Mutating a minibinder against a Brevundimonas KfrA domain

The starting design was a helical minibinder of 94 residues that lay with its second and third helices against the target, a KfrA N-terminal DNA-binding domain-containing protein from Brevundimonas (possibly just one domain of it). All structures and effects described here come from computational prediction, and none was confirmed by experiment.

Target sequence: MSSRPTCLERAYQLAESGSCRDLREIAAALKREGFTGIRAQLEGRSLTNALRALCRSNFRQADEATG

Starting binder sequence: SEIERLQRLMQKAIKMLERKGLKDDAKLARRFRRMIRRAARRGERERVRRYFRFFRMTLKEAFRQLLAAGQELDEEDLELEAIFANDDDFALDD

Predicted complex (target, then binder):
């Protein structure tokens, strides 16, 4: 079986994937995937800012892919 | 040896974050250091590369926070910033 990511690892994967617009969508996706204690695991201004920056850099809408 | 270099750099970053009073960031850096060490011993090269990239992004935000708070960065701090700003510092991908 594939290795399971931690909540922290998954948060960055989601931010990098282009699927999430912002941190709120990352948290929602983590909850859907069964992670708990998300707020406690993602605490800290630098962490949340990094996740938001990744979302801004990687969020992809369909029209951007036509370039 | 590249993993050992990465571990030493992360230890320096942890010490700096503690000195600057950024406890949440230091805790996070310790988590990444453990995650990277574990991944490296298991041969999970994609995870090591990914975790280091993630840590770089968070450390960059920590430096931004320090500057916004008006804290001065000494020579050691600036060396760390420069090292972690450089994408091509490690040959962890292949």
């Amino acid at each position: 079986m594939s290795s399971r990511p931690t909540c922290l690892e998954r948060a960055y994967q989601l931010a990098e994937s282009g699927s999430c617009r912002d941190l709120r969508e990352i948290a929602a996706a983590l909850k859907r995937e069964g992670f708990t204690g998300i707020r406690a695991q993602l605490e800290g201004r630098s962490l949340t800012n990094a996740l938001r920056a990744l979302c801004r850099s990687n969020f992809r809408q369909a029209d951007e892919a036509t370039g | 040896s590249e993993i050992e270099r990465l571990q030493r750099l992360m230890q320096k970053a942890i010490k700096m974050l503690e000195r600057k009073g950024l406890k949440d960031d230091a805790k996070l850096a310790r988590r990444f250091r453990r995650m990277i060490r574990r991944a490296a011993r298991r041969g999970e090269r994609e995870r090591v590369r990914r975790y280091f990239r993630f840590f770089r992004m968070t450390l960059k935000e920590a430096f931004r926070q320090l500057l916004a708070a008006g804290q001065e960065l000494d020579e050691e701090d600036l060396e760390l910033e420069a090292i972690f700003a450089n994408d091509d510092d490690f040959a962890l991908d292949d």

From helix 2, the binder's Leu28, Arg31 and Phe32 gathered around the target's Leu8. From helix 3, Arg47 and Tyr51 met the target's Glu9, Arg53 paired with its Glu16, and Phe54 lay against its Tyr12. Further along, the binder's Glu61, Ala62 and Gln65 sat around the target's Ser46. Each trial mutated the incumbent, meaning the best design up to that point.

Trial 1 combined F32L and Y51R, and it came out behind in the prediction. Phe32 had rested on the target's Leu8 and Tyr12, while Tyr51 had hydrogen-bonded to its Glu9. Arginine might seem a natural partner for glutamate, but the variant could not be placed reliably on the target, so its contacts offered no explanation.

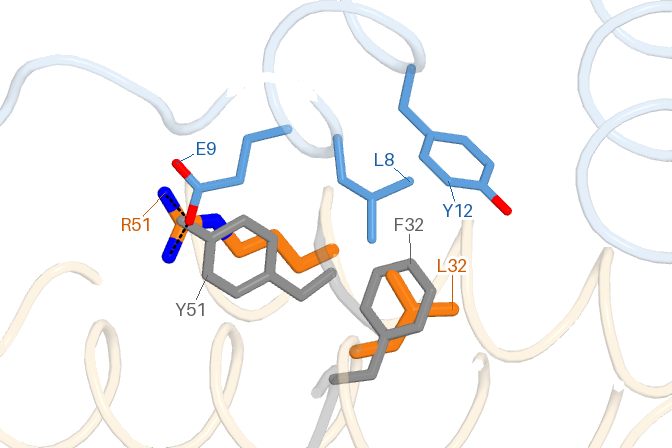
F32L and Y51R beside the target's Leu8, Glu9 and Tyr12, with old side chains in gray, new ones in orange and target residues in blue. These views use one predicted model apiece and draw its polar contacts as dashes; only those that persist from model to model count as bonds in the text.

Trial 2 made F54Y and E61H, with a strongly positive predicted effect. Tyr54 kept the ring contacts with the target's Tyr12 and Glu16 and added a hydrogen bond to Glu16, something phenylalanine's side chain cannot offer. The binder's Arg50 also gained a salt bridge to the target's Glu9. His61 had no stable contact where Glu61 had touched the target's Ser46, Asn49 and Ala50, and several binder neighbors let go of Ser46. The added hydroxyl is a plausible source of the gain, though neither mutation was tested alone. This became the incumbent.

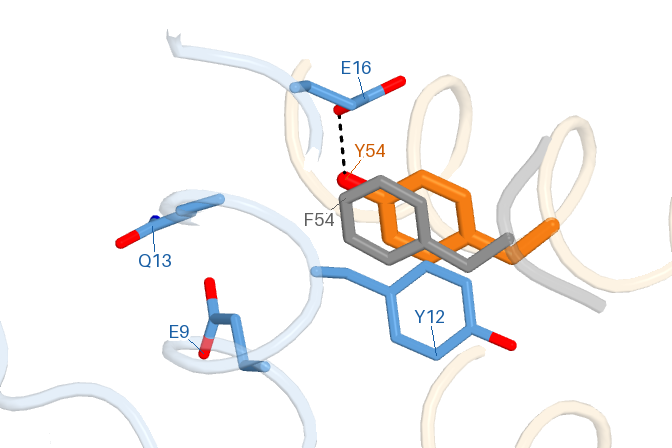
F54Y with the target's Glu9, Tyr12, Gln13 and Glu16.

In trial 3, A62V, R64A and Q65R left the design behind in the prediction. None of these helix 3 positions held a lasting target contact before or after, so the contacts did not account for the loss.

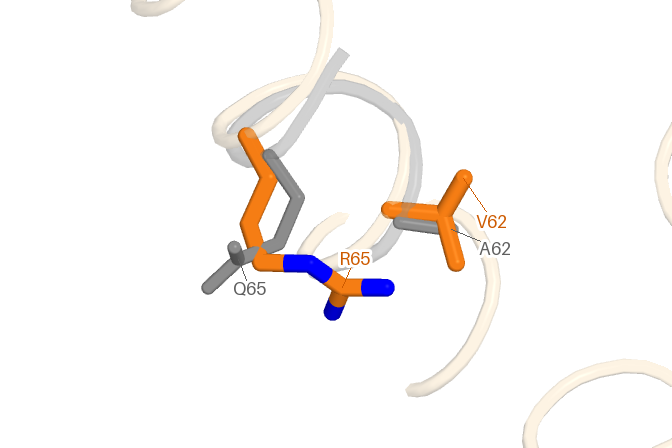
Q65R and A62V, with the old binder laid onto the new pose and no target residue near enough to draw.

For D25Q, F32L and Y54T in trial 4, the predicted effect was strongly negative. Asp25 had hydrogen-bonded to the target's Ser46, and the two aromatic rings had flanked its Tyr12. No trustworthy pose emerged. Shrinking both rings may have removed too much contact surface, although the change at Asp25 could also have mattered.

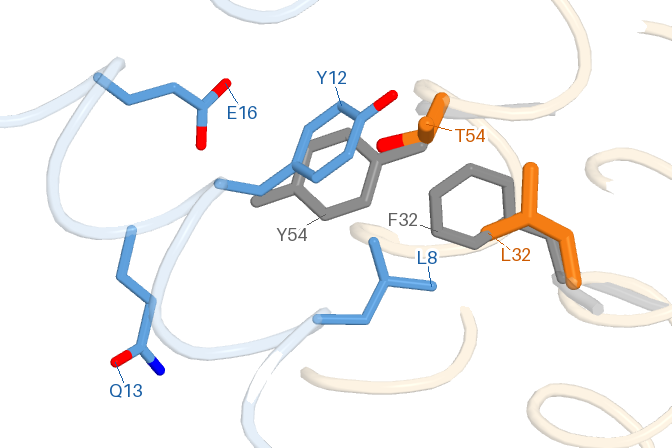
Y54T and F32L, laid onto the earlier design's pose, near the target's Leu8, Tyr12, Gln13 and Glu16.

Trial 5 brought together R31K, F32L and R50K and fell behind in the prediction. Lys31 still touched the target's Leu8 but lacked arginine's hydrogen bond to the backbone of its Gln41. Leu32 reached the target's Tyr12 but no longer Leu8. Lys50 lay against the target's Glu16 instead of pairing with Glu9, which the binder's Arg38 picked up. Each seemingly conservative swap had given up something specific.

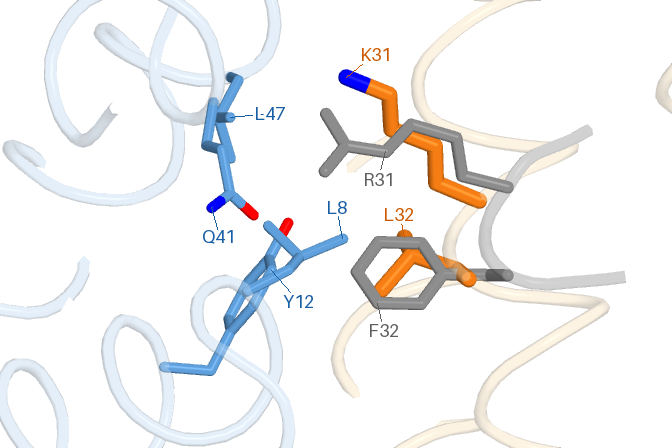
R31K and F32L among the target's Leu8, Tyr12, Gln41 and Leu47.

E44V, R50N and R53E, in trial 6, had a large negative predicted effect. The binder's loop residue Glu44 had only brushed the target's Ser3, and valine made no lasting contact. Asn50 lost the salt bridge to the target's Glu9, and Glu53 put a negative charge beside its Glu16, where arginine had supplied a positive one. This acidic face of the target probably accounted for much of the loss.

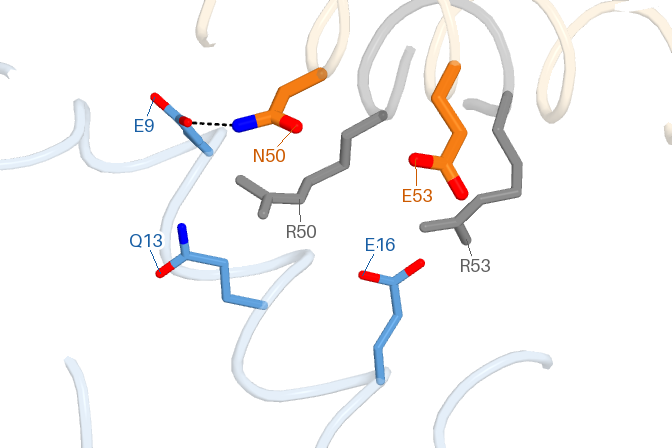
R50N and R53E with the target's Glu9, Gln13 and Glu16.

Trial 7 paired R31M with R53E and came out far behind in the prediction. Met31 kept the contact with the target's Leu8 but could not donate a hydrogen bond to its Gln41 backbone. Glu53 again faced the target's Glu16. With two heavy losses sharing this charge reversal, repulsion was the likeliest common cause.

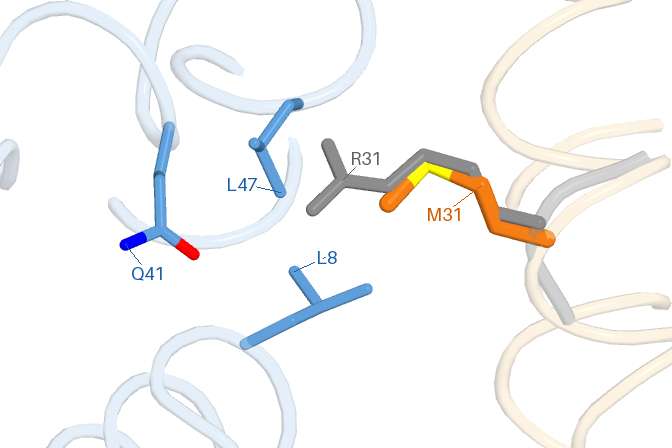
R31M near the target's Leu8, Gln41 and Leu47.

The predicted effect of L28I, R31Y and Y54F in trial 8 was sharply negative. The incumbent's Leu28 had touched the target's Ser46 and Leu47, Arg31 its Leu8 and Gln41, and Tyr54 its Tyr12 and Glu16. The variant had no dependable pose to inspect. Phenylalanine necessarily gave up the hydroxyl, but the starting design had docked with Phe54, so the helix 2 mutations may have contributed too.

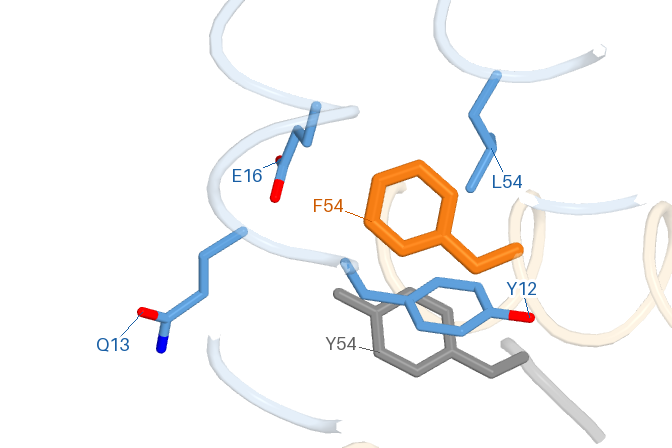
Y54F with the target's Tyr12, Gln13, Glu16 and Leu54.

Trial 9 introduced Y51L, M57I and D77E and came out ahead in the prediction. Leu51 still lay against the target's Glu9 without tyrosine's hydrogen bond, suggesting that this bond was dispensable. Ile57 only grazed the target's Ala50 and Leu54, the latter having been methionine's partner, and Glu77 in helix 4 stayed off the interface. Meanwhile the binder's Thr58 gained a hydrogen bond to the target's Tyr12 and contacts with its Ser46 and Ala50. Helix 3 may simply have settled more snugly. All three mutations passed into the new incumbent.

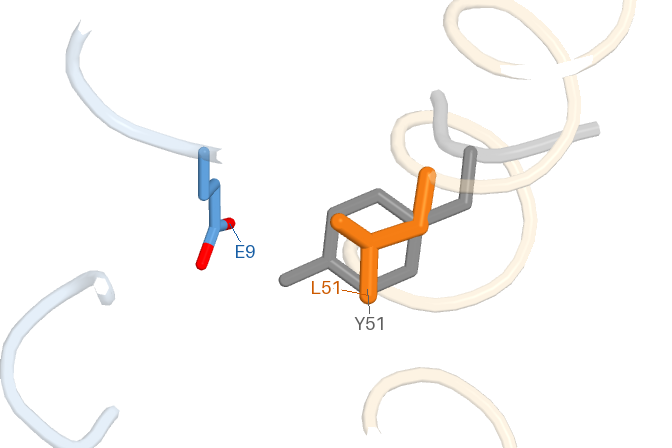
Y51L beside the target's Glu9.

With D24G, M35Q and F84L, trial 10 finished about level in the prediction, and the incumbent stayed. Met35 had touched the target's Thr6 and Leu8, whereas Gln35 left Leu8 and hydrogen-bonded to Thr6, perhaps an even exchange. Binder positions 24 and 84 had no persistent target contact in either form.

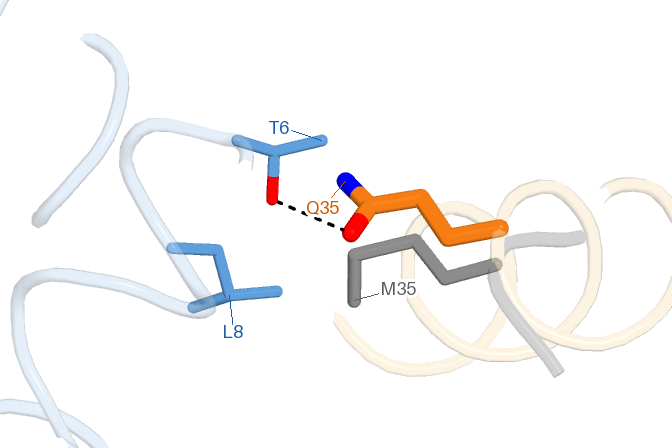
M35Q with the target's Thr6 and Leu8.

Trial 11 tried L51M and H61F, and the predicted effect was neutral. Met51 leaned on the target's Glu9 as leucine had. His61, which in this incumbent lay across the target's Ser46, Asn49 and Ala50, gave way to a ring that also reached its Ala53. The extra reach brought no evident benefit, and neither mutation was kept.

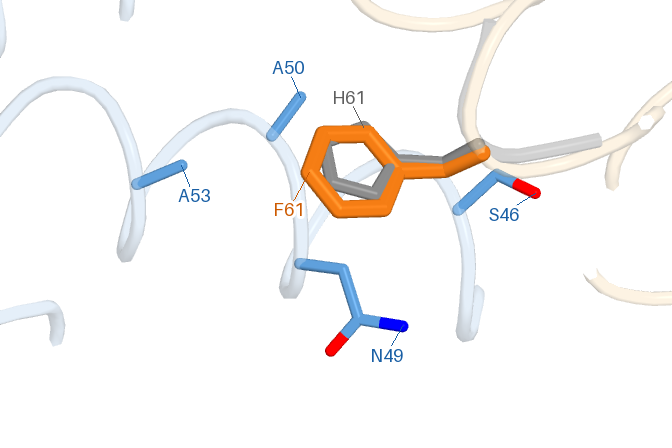
H61F against the target's Ser46, Asn49, Ala50 and Ala53.

In trial 12, R47A and A62S had a negative predicted effect. Arg47 had formed a salt bridge with the target's Glu9 and hydrogen bonds to its Ser3 and the backbone of its Arg4. Alanine, short and uncharged, lost all of these. Ser62 turned a glancing contact with the target's Ser46 into a hydrogen bond, apparently too little to compensate.

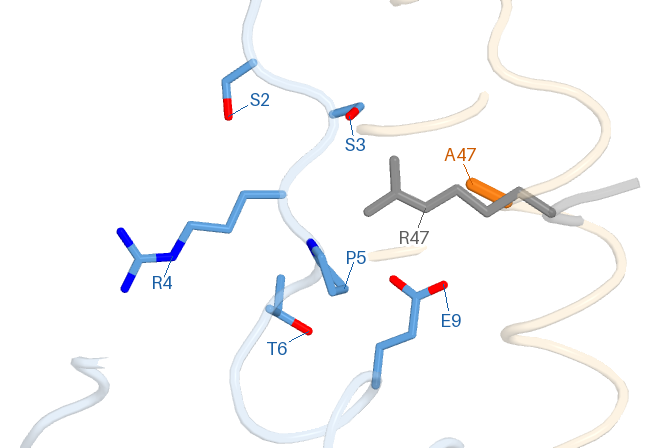
R47A near the target's Ser3, Arg4, Thr6 and Glu9.

F32M and R42H put trial 13 behind in the prediction. Like leucine earlier, Met32 touched the target's Tyr12 but missed its Leu8. His42 lost only a faint contact with the target's Ser3, which made the missing phenyl ring the more likely cause.

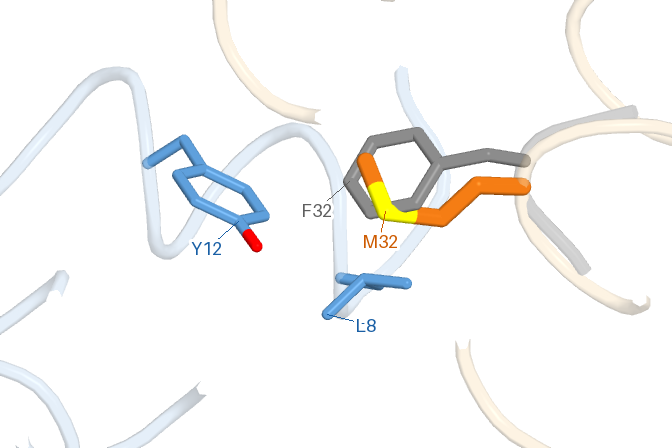
F32M with the target's Leu8 and Tyr12.

Trial 14 combined F32H, R42M and L51F, for a strongly negative predicted effect. His32 hydrogen-bonded to the target's Tyr12 but left its Leu8, as did the binder's Leu28 and Met35, and Thr58 lost its own bond to Tyr12. Met42 lost the light touch on the target's Ser3, while Phe51 still rested on its Glu9. A polar ring seemed a poor match for the greasy patch around Leu8, though it was not tested alone.

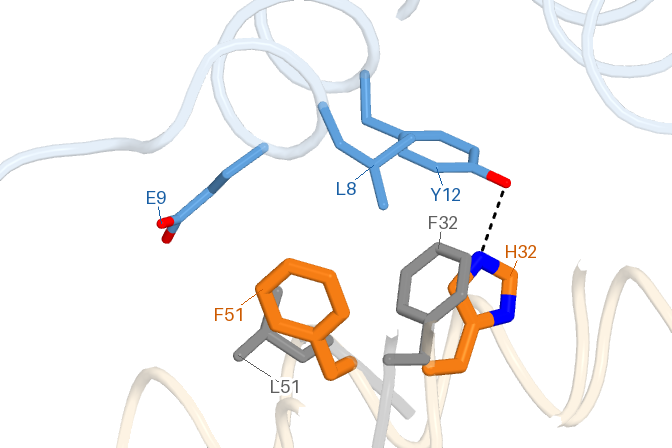
F32H and L51F with the target's Leu8, Glu9 and Tyr12.

For D24G, L28T and M35Q in trial 15, the predicted effect was positive. Thr28 kept leucine's contacts with the target's Leu8 and Leu47 and added a hydrogen bond to the backbone of its Glu43. Gly24 skimmed the target's Glu43 and Gly44, and the binder's Asp25 gained bonds to the backbone of the target's Arg45 and Ser46. Gln35 again bonded to the target's Thr6, while Arg31 lost its Leu8 contact and Gln41 bond. Since D24G and M35Q had been neutral alongside F84L, Thr28 probably made the difference, perhaps helped by the room glycine left. This variant became the incumbent.

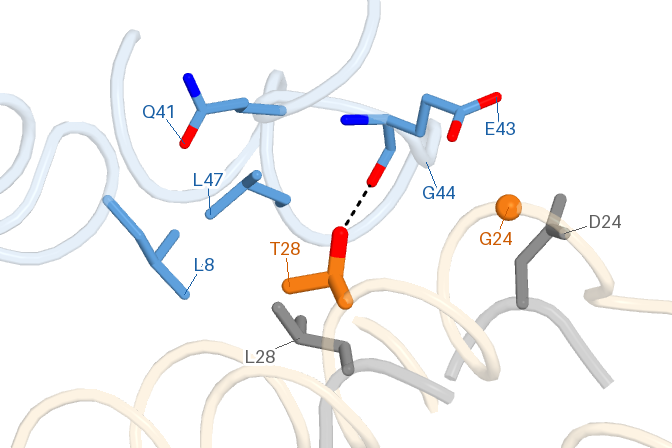
L28T and D24G with the target's Leu8, Gln41, Glu43, Gly44 and Leu47.

Trial 16 made R41E, L59M and Q65R and came out roughly even in the prediction, leaving the incumbent in place. Binder positions 41 and 59 stayed clear of the target. Gln65 had been touching the target's Arg45 and hydrogen-bonding to its Ser46. Arg65 kept both and added packing on Ser46, possibly offset by bringing a positive charge close to Arg45.

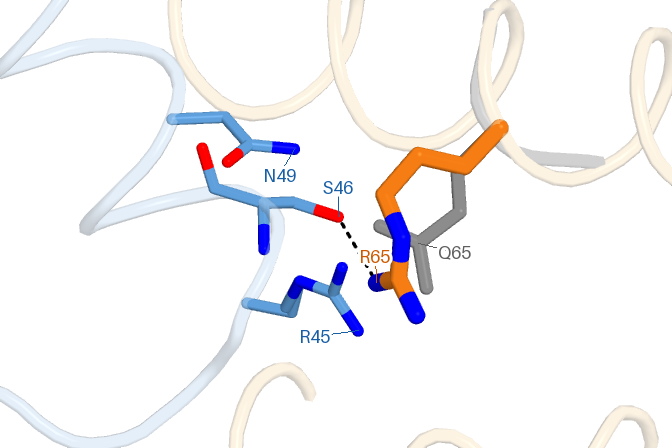
Q65R beside the target's Arg45, Ser46 and Asn49.

The best design overall was the one from trial 15, which came out far ahead of the start in the prediction, with a confidently modelled interface. It carried D24G, L28T, M35Q, Y51L, F54Y, M57I, E61H and D77E.

Final binder sequence: SEIERLQRLMQKAIKMLERKGLKGDAKTARRFRRQIRRAARRGERERVRRLFRYFRITLKHAFRQLLAAGQELDEEELELEAIFANDDDFALDD

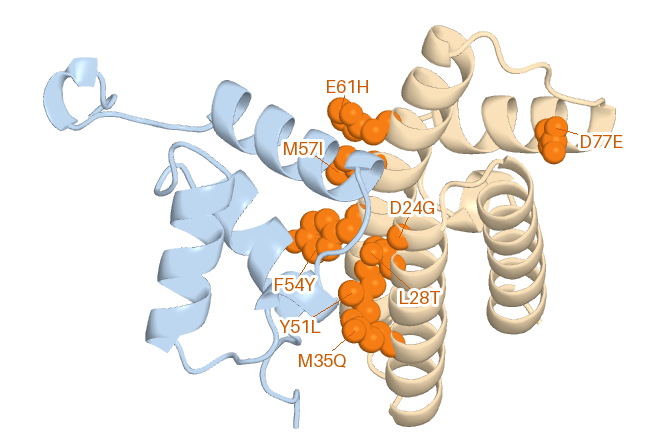
The whole final complex, with the target in pale blue, the binder in pale orange and side chains that differ from the start as orange spheres.

Against this target, the predictions favored an aromatic center with charged and polar contacts around it. In the center, that meant the binder's Phe32 spanning the target's Leu8 and Tyr12, and Tyr54 lying on Tyr12 while hydrogen-bonding to Glu16, supported by Thr58. The target's acidic Glu9 and Glu16 were best met by arginines at binder positions 47, 50 and 53, while leucine or methionine sufficed at 51. Around the target's Glu43 to Leu47, the predictions favored small polar side chains able to reach its backbone, namely the binder's Asp25 and Thr28, with glycine at 24. Binder positions 35, 61 and 65 appeared more forgiving. What the predictions argued against, always in combination with other mutations, was replacing Phe32 with leucine, methionine or histidine, giving up Tyr54, stripping the arginines from the acidic face, and especially placing a negative charge opposite the target's Glu16.